Nanobody variants against an NfeD-like protein

The target is an NfeD-like C-terminal domain-containing protein, possibly just one domain of it. The site spans several strands, together with loops and short helical segments.

Target sequence: MAPDEAVVGCTGKLVIATRGAEGPGEVLVRVRGGSETFLAWSDEPMERGSTVLVIESRGTRQVVVMAWSDPSLDDERTDGSGDTGDAR

Starting nanobody: QWQLVESGGGLVQAGGSLRLSCTASGFSISPFIMGWYRQTAGNEREWVAFISPGGGANYADSVEGRFTISRDNAKNTVYLQMNSLKPEDTAVYYCAAIDTRRRRGKVPTYWGQGTPVTVSS

Predicted starting complex, target first:
Amino acid sequence: MAPDEAVVGCTGKLVIATRGAEGPGEVLVRVRGGSETFLAWSDEPMERGSTVLVIESRGTRQVVVMAWSDPSLDDERTDGSGDTGDAR
Amino acid sequence: QWQLVESGGGLVQAGGSLRLSCTASGFSISPFIMGWYRQTAGNEREWVAFISPGGGANYADSVEGRFTISRDNAKNTVYLQMNSLKPEDTAVYYCAAIDTRRRRGKVPTYWGQGTPVTVSS
């Protein structure tokens, strides 16, 4: 299956929770000037309404997602900037 | 210490072009998804474009056909060529390095400080 390269790197919102290894959820993604829904897999269970980043397309409208923080709401300097990244 | 440093922003007339650069220090961009995001005051940061480690690029619909993302891993730099600029493209543009090698918790994302772009009509 050819991956959907346009969707990787997009952010989205879970409309159906993911269950880790037990099964996928569904993510609504802003892509191609609109919104499209994909089956979403993640290593950790994630609740409906979570904001996620698409990190991989498996084709056939299936994606792998990770938790994504809205940078405008994440106004601390935690990941890799400065000297505060240790033991966090 | 990891750093991303953007450059190339400025004031440009509608219809004009700018090329943004983002150079990393303290780490190699090669294994990272590299991206550009933009933000206006009081609004959420908006995804603009990203380029995978293998070079696959994708774009927000509002910029597709006008913007081109590219990477030069040897120079540790990612670029955003912005053509046919519109006043709605006015924003602070941020470079991001997205570490998808960690698959748990919050995705590690390293941000630059931003470079402002103003497109006057």

Nothing here was measured: every structure and outcome is a computed prediction. Numbering runs sequentially along each chain, not by an antibody scheme. All mutations are in the binder, and each variant is made from the parent, the best design so far.

1. Q: Is the variant with threonine in place of Lys106 predicted to improve on the parent? A: No, it is a step backward. This CDR3 mutation removes a positive charge, but neither design has a dependable placement on the target, so contacts cannot explain the result.

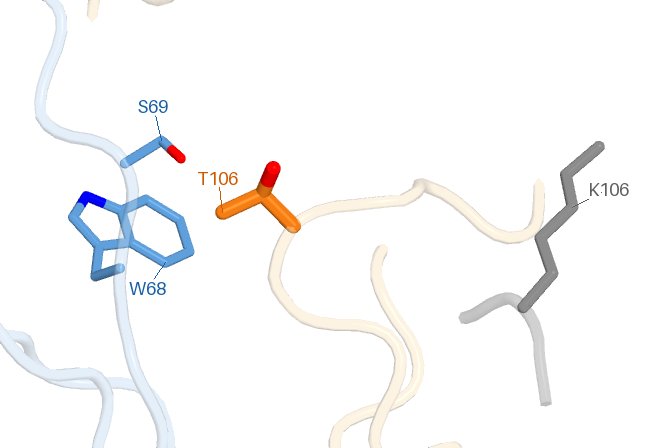
Threonine (orange) in place of Lys106 (gray) is shown in overlay, with target Trp68 and Ser69 in blue. In every panel, a dashed line is a polar contact in that particular model; some don't hold up in repeat predictions, and the text doesn't count them.

2. Q: Do arginine in place of Gly105 and isoleucine in place of Thr109 improve the modelled fit? A: No, predicted binding worsens, and the parent stays. Both add bulk to CDR3, but with the binding geometry still uncertain, neither can be singled out.

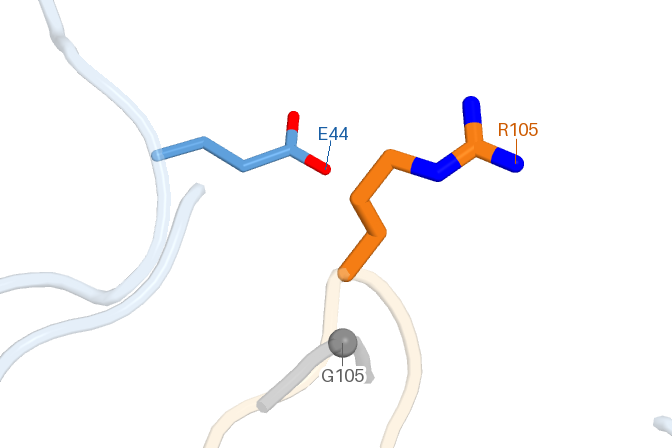
Arginine in place of Gly105 is shown with target Glu44.

3. Q: How would lysine in place of Gly54 and alanine in place of Gly56 change engagement with the target? A: They strengthen predicted engagement, and both are carried forward. The binder now settles into a credible position, with Ala56 against target Glu5 and Lys54 finding no consistent partner. Replacing two glycines may stiffen CDR2, though the contributions cannot be separated.

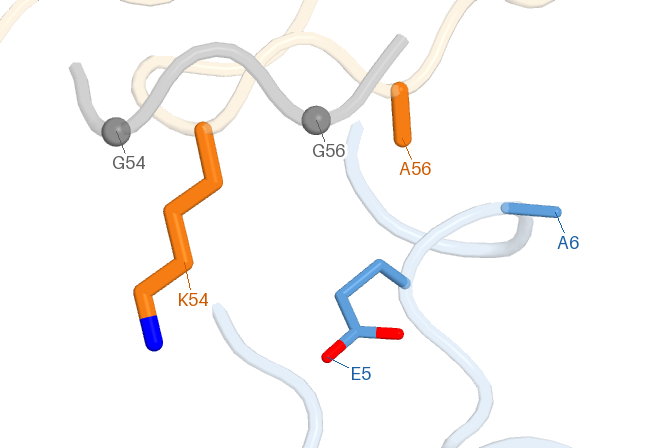
Lysine in place of Gly54 and alanine in place of Gly56 appear with target Glu5 and Ala6.

4. Q: True or false: leucine in place of Arg103, with isoleucine in place of Thr109, changes predicted binding very little. A: False; it deteriorates. In the parent's CDR3, Arg103 lies against target Asp43 and Ile55 and forms a salt bridge with Glu56, while Thr109 only grazes target Trp68 and Thr78. The variant cannot be placed reliably. Losing the salt bridge is a plausible cause, although this pair does not isolate it.

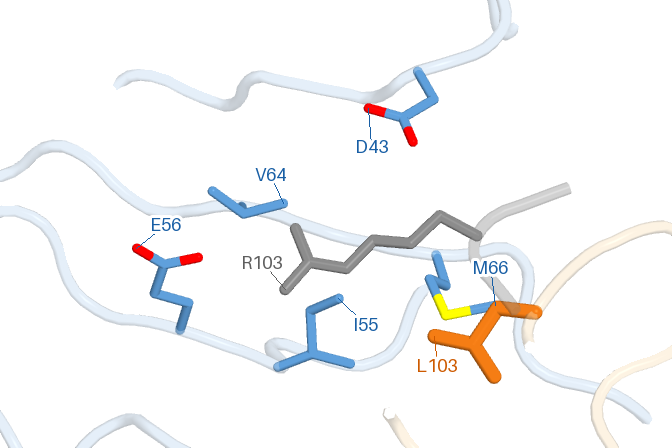
Leucine in place of Arg103 is shown in overlay with target Asp43, Ile55 and Glu56.

5. Q: Would glutamate in place of Ser52 improve our hit? A: No, it is a predicted setback. Ser52 in CDR2 rests on target Val8, and the mutation leaves no clear binding arrangement. A longer, charged side chain probably suits that nonpolar neighbor poorly, especially with target Glu5 nearby.

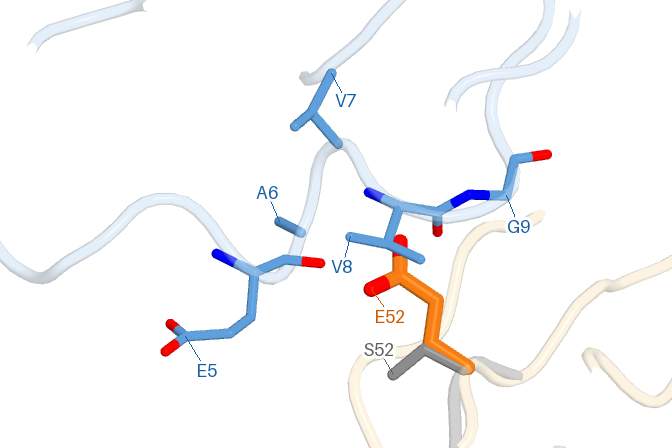
Glutamate in place of Ser52 is shown in overlay with target Glu5 through Gly9.

6. Q: True or false: threonine in place of Lys106 is predicted to outperform the present parent. A: False, the two roughly tie, and lysine stays. Either residue contacts target Ser69, suggesting that this contact needs no positive charge. The binder's Glu44 also gains contact with target Ser72, without evident benefit.

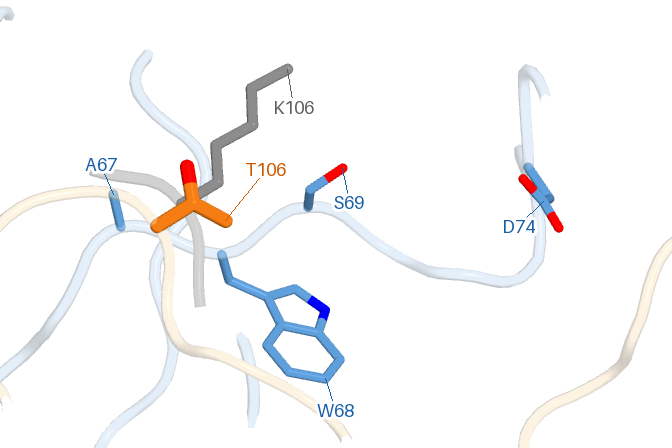
Threonine in place of Lys106 appears with target Ala67, Trp68, Ser69 and Asp74.

7. Q: Is the variant with proline in place of Val107 predicted to improve on the parent? A: Yes, by a large margin, and it becomes the parent. Valine in CDR3 touches target Leu53, Met66 and Trp68 and shares a backbone hydrogen bond with Ala67; proline keeps only Met66 and Trp68. However, the binder shifts. Its Ile33 moves from target Val8 to Leu53, its Tyr37 meets target Ser72, and its Lys54 forms a salt bridge with target Glu5, while its Phe50 and Asn58 release target Gly9 and Ala6, respectively. Proline's rigid ring may favor a loop shape that seats the whole binder better.

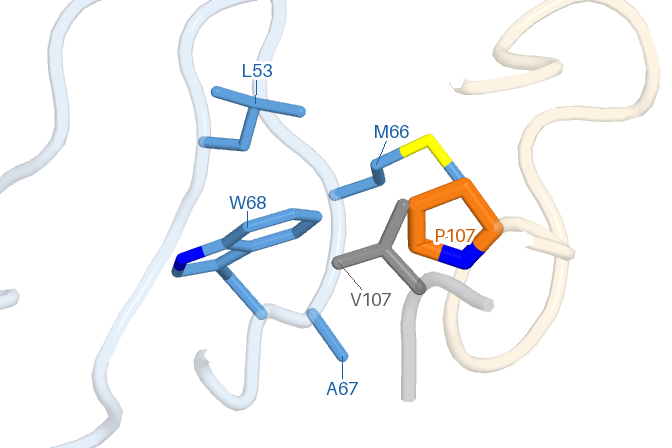
Proline in place of Val107 appears with target Leu53, Met66, Ala67 and Trp68.

8. Q: Do arginine in place of Lys54 and proline in place of Lys106 improve complementarity? A: No, predicted binding worsens. Arginine keeps the salt bridge to target Glu5 but loses lysine's packing there, and proline preserves contact with target Ala67. Binder Tyr37, Arg103 and Thr109 lose target Ser72, Asp43 and Pro71, respectively, so the cost may be spread across the interface.

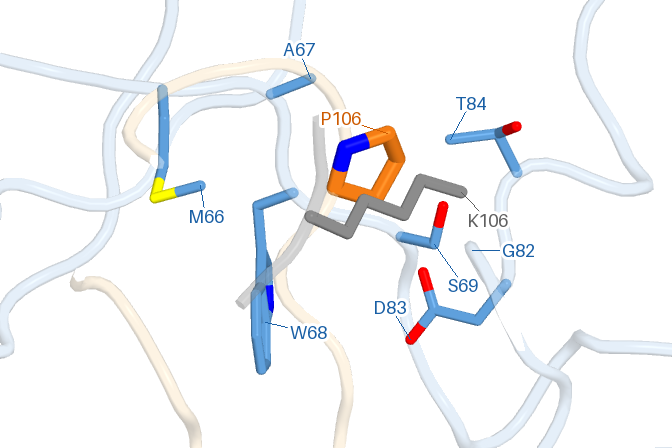
Proline in place of Lys106 appears with target Met66 through Ser69.

9. Q: How would leucine in place of Ile33 change engagement? A: It greatly weakens predicted engagement. This CDR1 residue still touches target Leu53 and even adds Gly9, so the contacts do not explain the drop. Isoleucine's branching near the backbone may matter.

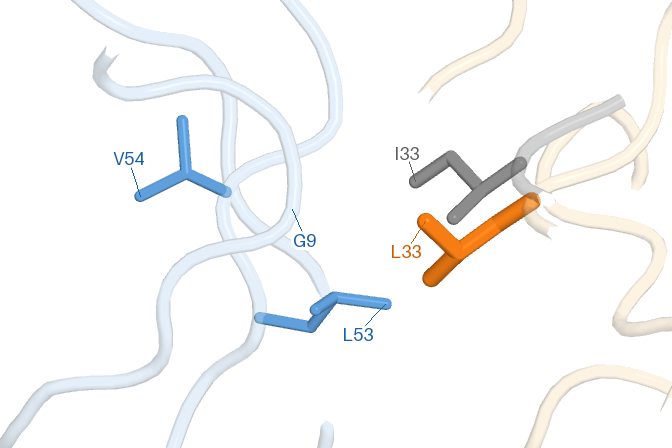
Leucine in place of Ile33 appears with target Gly9, Leu53 and Val54.

10. Q: True or false: glycine in place of Ala56, with glutamate in place of Gly105, changes predicted binding very little. A: False; it deteriorates sharply. Position 56 gives up packing against target Ala6 and merely brushes Glu5 and Val8. Position 105 loses its light touch on target Glu44, Met66 and Ala67. Binder Ile33 loses target Leu53 and the Lys54 salt bridge breaks, although binder Phe50 reaches target Gly9 and binder Asp61 pairs with target Arg30. A looser CDR2, repulsion from target Glu44, or both could be responsible.

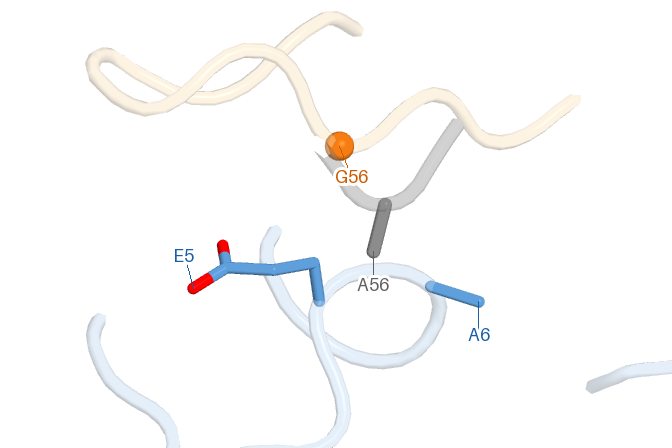
Glycine in place of Ala56 appears with target Glu5 and Ala6.

11. Q: Would alanine in place of Ile98 improve our hit? A: No, it is a major predicted setback. Ile98 in CDR3 sits against target Trp68, and the variant has no trustworthy placement. Alanine's methyl group is probably too short to reach the aromatic ring.

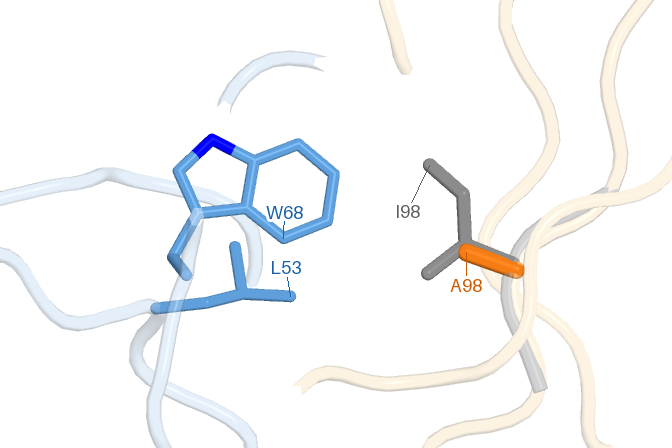
Alanine in place of Ile98 is shown in overlay with target Leu53 and Trp68.

12. Q: True or false: phenylalanine in place of Pro107 would outperform the parent. A: False, it is predicted to underperform badly. Proline fits against target Met66 and Trp68, whereas phenylalanine leaves the binder's position unresolved. The larger ring may crowd this patch while also freeing the backbone.

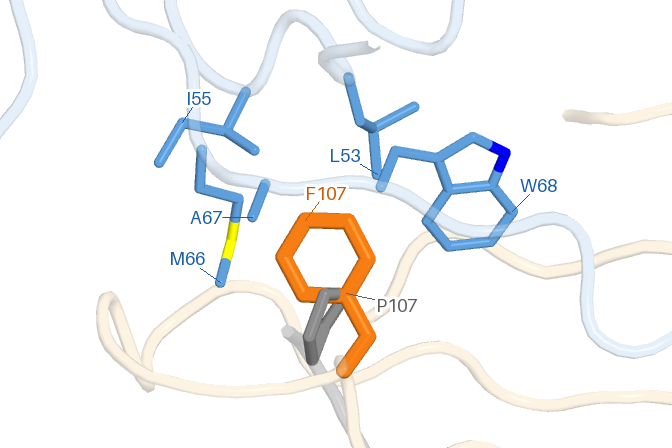
Phenylalanine in place of Pro107 is shown in overlay with target Leu53, Met66 and Trp68.

13. Q: Is serine in place of Lys106, with alanine in place of Thr109, predicted to be an improvement? A: No, it is a long step backward. Lysine's packing against target Ala67 gives way to glancing contacts along Met66 to Ser69, and position 109 loses target Pro71. Shortening both side chains seems to remove useful packing, in unknown shares.

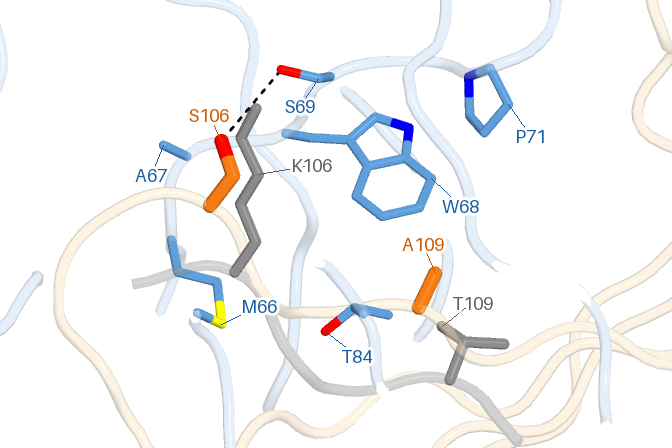
Serine in place of Lys106 and alanine in place of Thr109 appear with target Met66 through Ser69 and Pro71.

14. Q: Do methionine in place of Ile98 and tyrosine in place of Arg102 improve complementarity? A: No, predicted binding is far worse. Methionine retains contact with target Trp68, and CDR3 position 102 trades a faint contact with target Asp43 for one with Met66. These contacts explain little; methionine's flexibility or the loss of positive charge near an acidic surface could contribute.

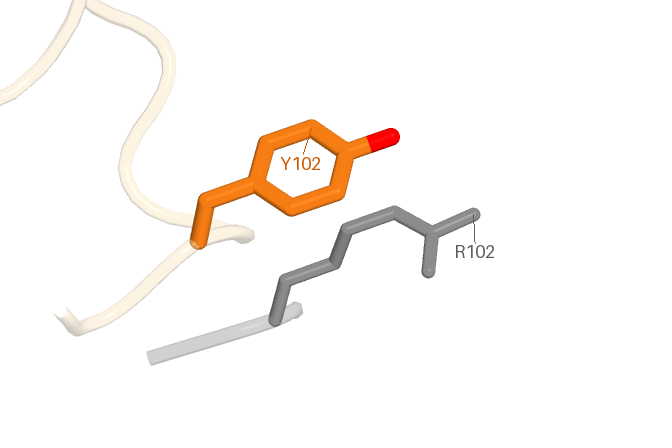
Tyrosine in place of Arg102 is shown, with no target residue close enough to draw.

15. Q: How would glycine in place of Arg103 change engagement? A: It severely weakens predicted engagement, leaving no dependable placement. Glycine can supply neither the packing against target Asp43 and Ile55 nor the salt bridge to Glu56. This single mutation suggests that arginine earns its place despite the like charge of target Arg58 nearby.

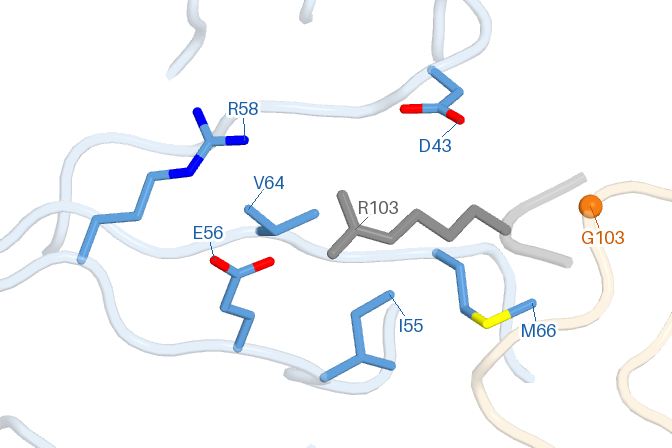
Glycine in place of Arg103 is shown in overlay with target Asp43, Ile55, Glu56 and Arg58.

16. Q: True or false: methionine in place of Phe50 changes predicted binding very little. A: False; it deteriorates. This CDR2 position leaves target Trp68 for Gly9, and the binder shifts. Its Asn58 gains a hydrogen bond to the backbone of target Ala6, but its Tyr37 and Arg45 lose packing with target Ser72, as does its Lys54 with target Glu5. The aromatic pairing probably helps orient the binder.

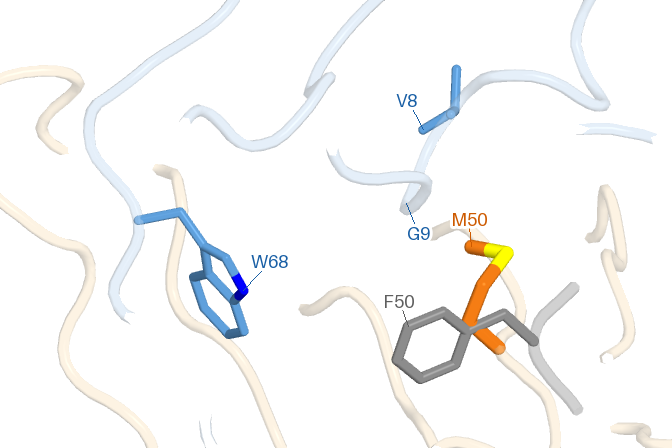
Methionine in place of Phe50 appears with target Val8, Gly9 and Trp68.

17. Q: Would isoleucine in place of Thr109, on its own, improve our hit? A: Yes, it is a predicted improvement and is kept. Position 109 moves from target Pro71 to Trp68, where a larger nonpolar side chain plausibly suits the ring. That apparently outweighs the packing lost by binder Tyr37 and Arg45 at target Ser72 and by binder Ala56 at target Ala6. In variants 2 and 4, the accompanying mutation or the different parent may have hidden this benefit.

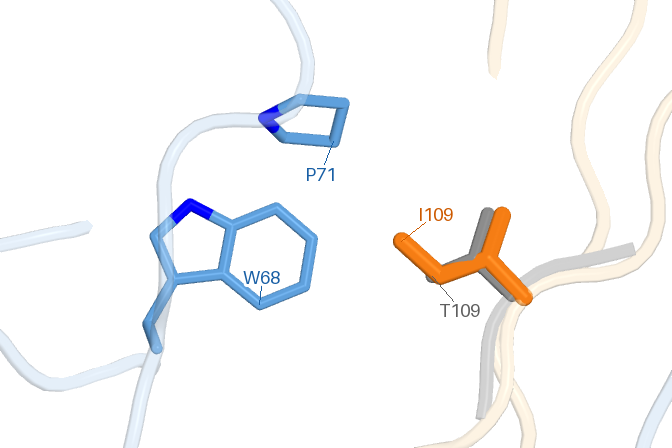
Isoleucine in place of Thr109 is shown in overlay with target Trp68 and Pro71.

The best design is variant 17, carrying Lys54, Ala56, Pro107 and Ile109. It ranks far above the start in predicted binding, with moderate confidence in its modelled interface.

Final sequence: QWQLVESGGGLVQAGGSLRLSCTASGFSISPFIMGWYRQTAGNEREWVAFISPKGAANYADSVEGRFTISRDNAKNTVYLQMNSLKPEDTAVYYCAAIDTRRRRGKPPIYWGQGTPVTVSS

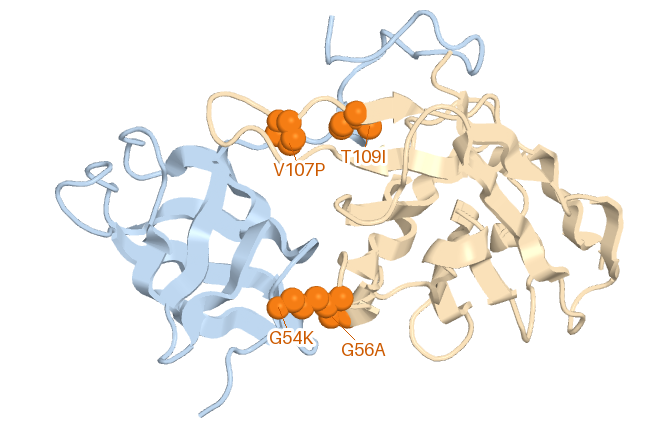
The whole final complex shows the target in pale blue and the binder in pale orange, with side chains that differ from the start as orange spheres.

The predictions favor a nonpolar core around target Trp68, supplied by an aromatic Phe50, branched Ile98 and Ile109, and compact Pro107, which also touches target Met66. Beside this core, they favor binder Ile33 against target Leu53 and a small Ser52 against target Val8.

They also favor positive side chains facing the target's acids, most clearly binder Arg103 at target Glu56. Binder Lys54 and Arg104 pair with target Glu5 and Glu44, and binder Asp61 with target Arg30, though no variant isolates these bridges. The changes to avoid are shrinking binder positions 98 or 103, placing a bulky ring at 107 or an acid at 52, and assuming that nonpolar residues are interchangeable at 33 or 50.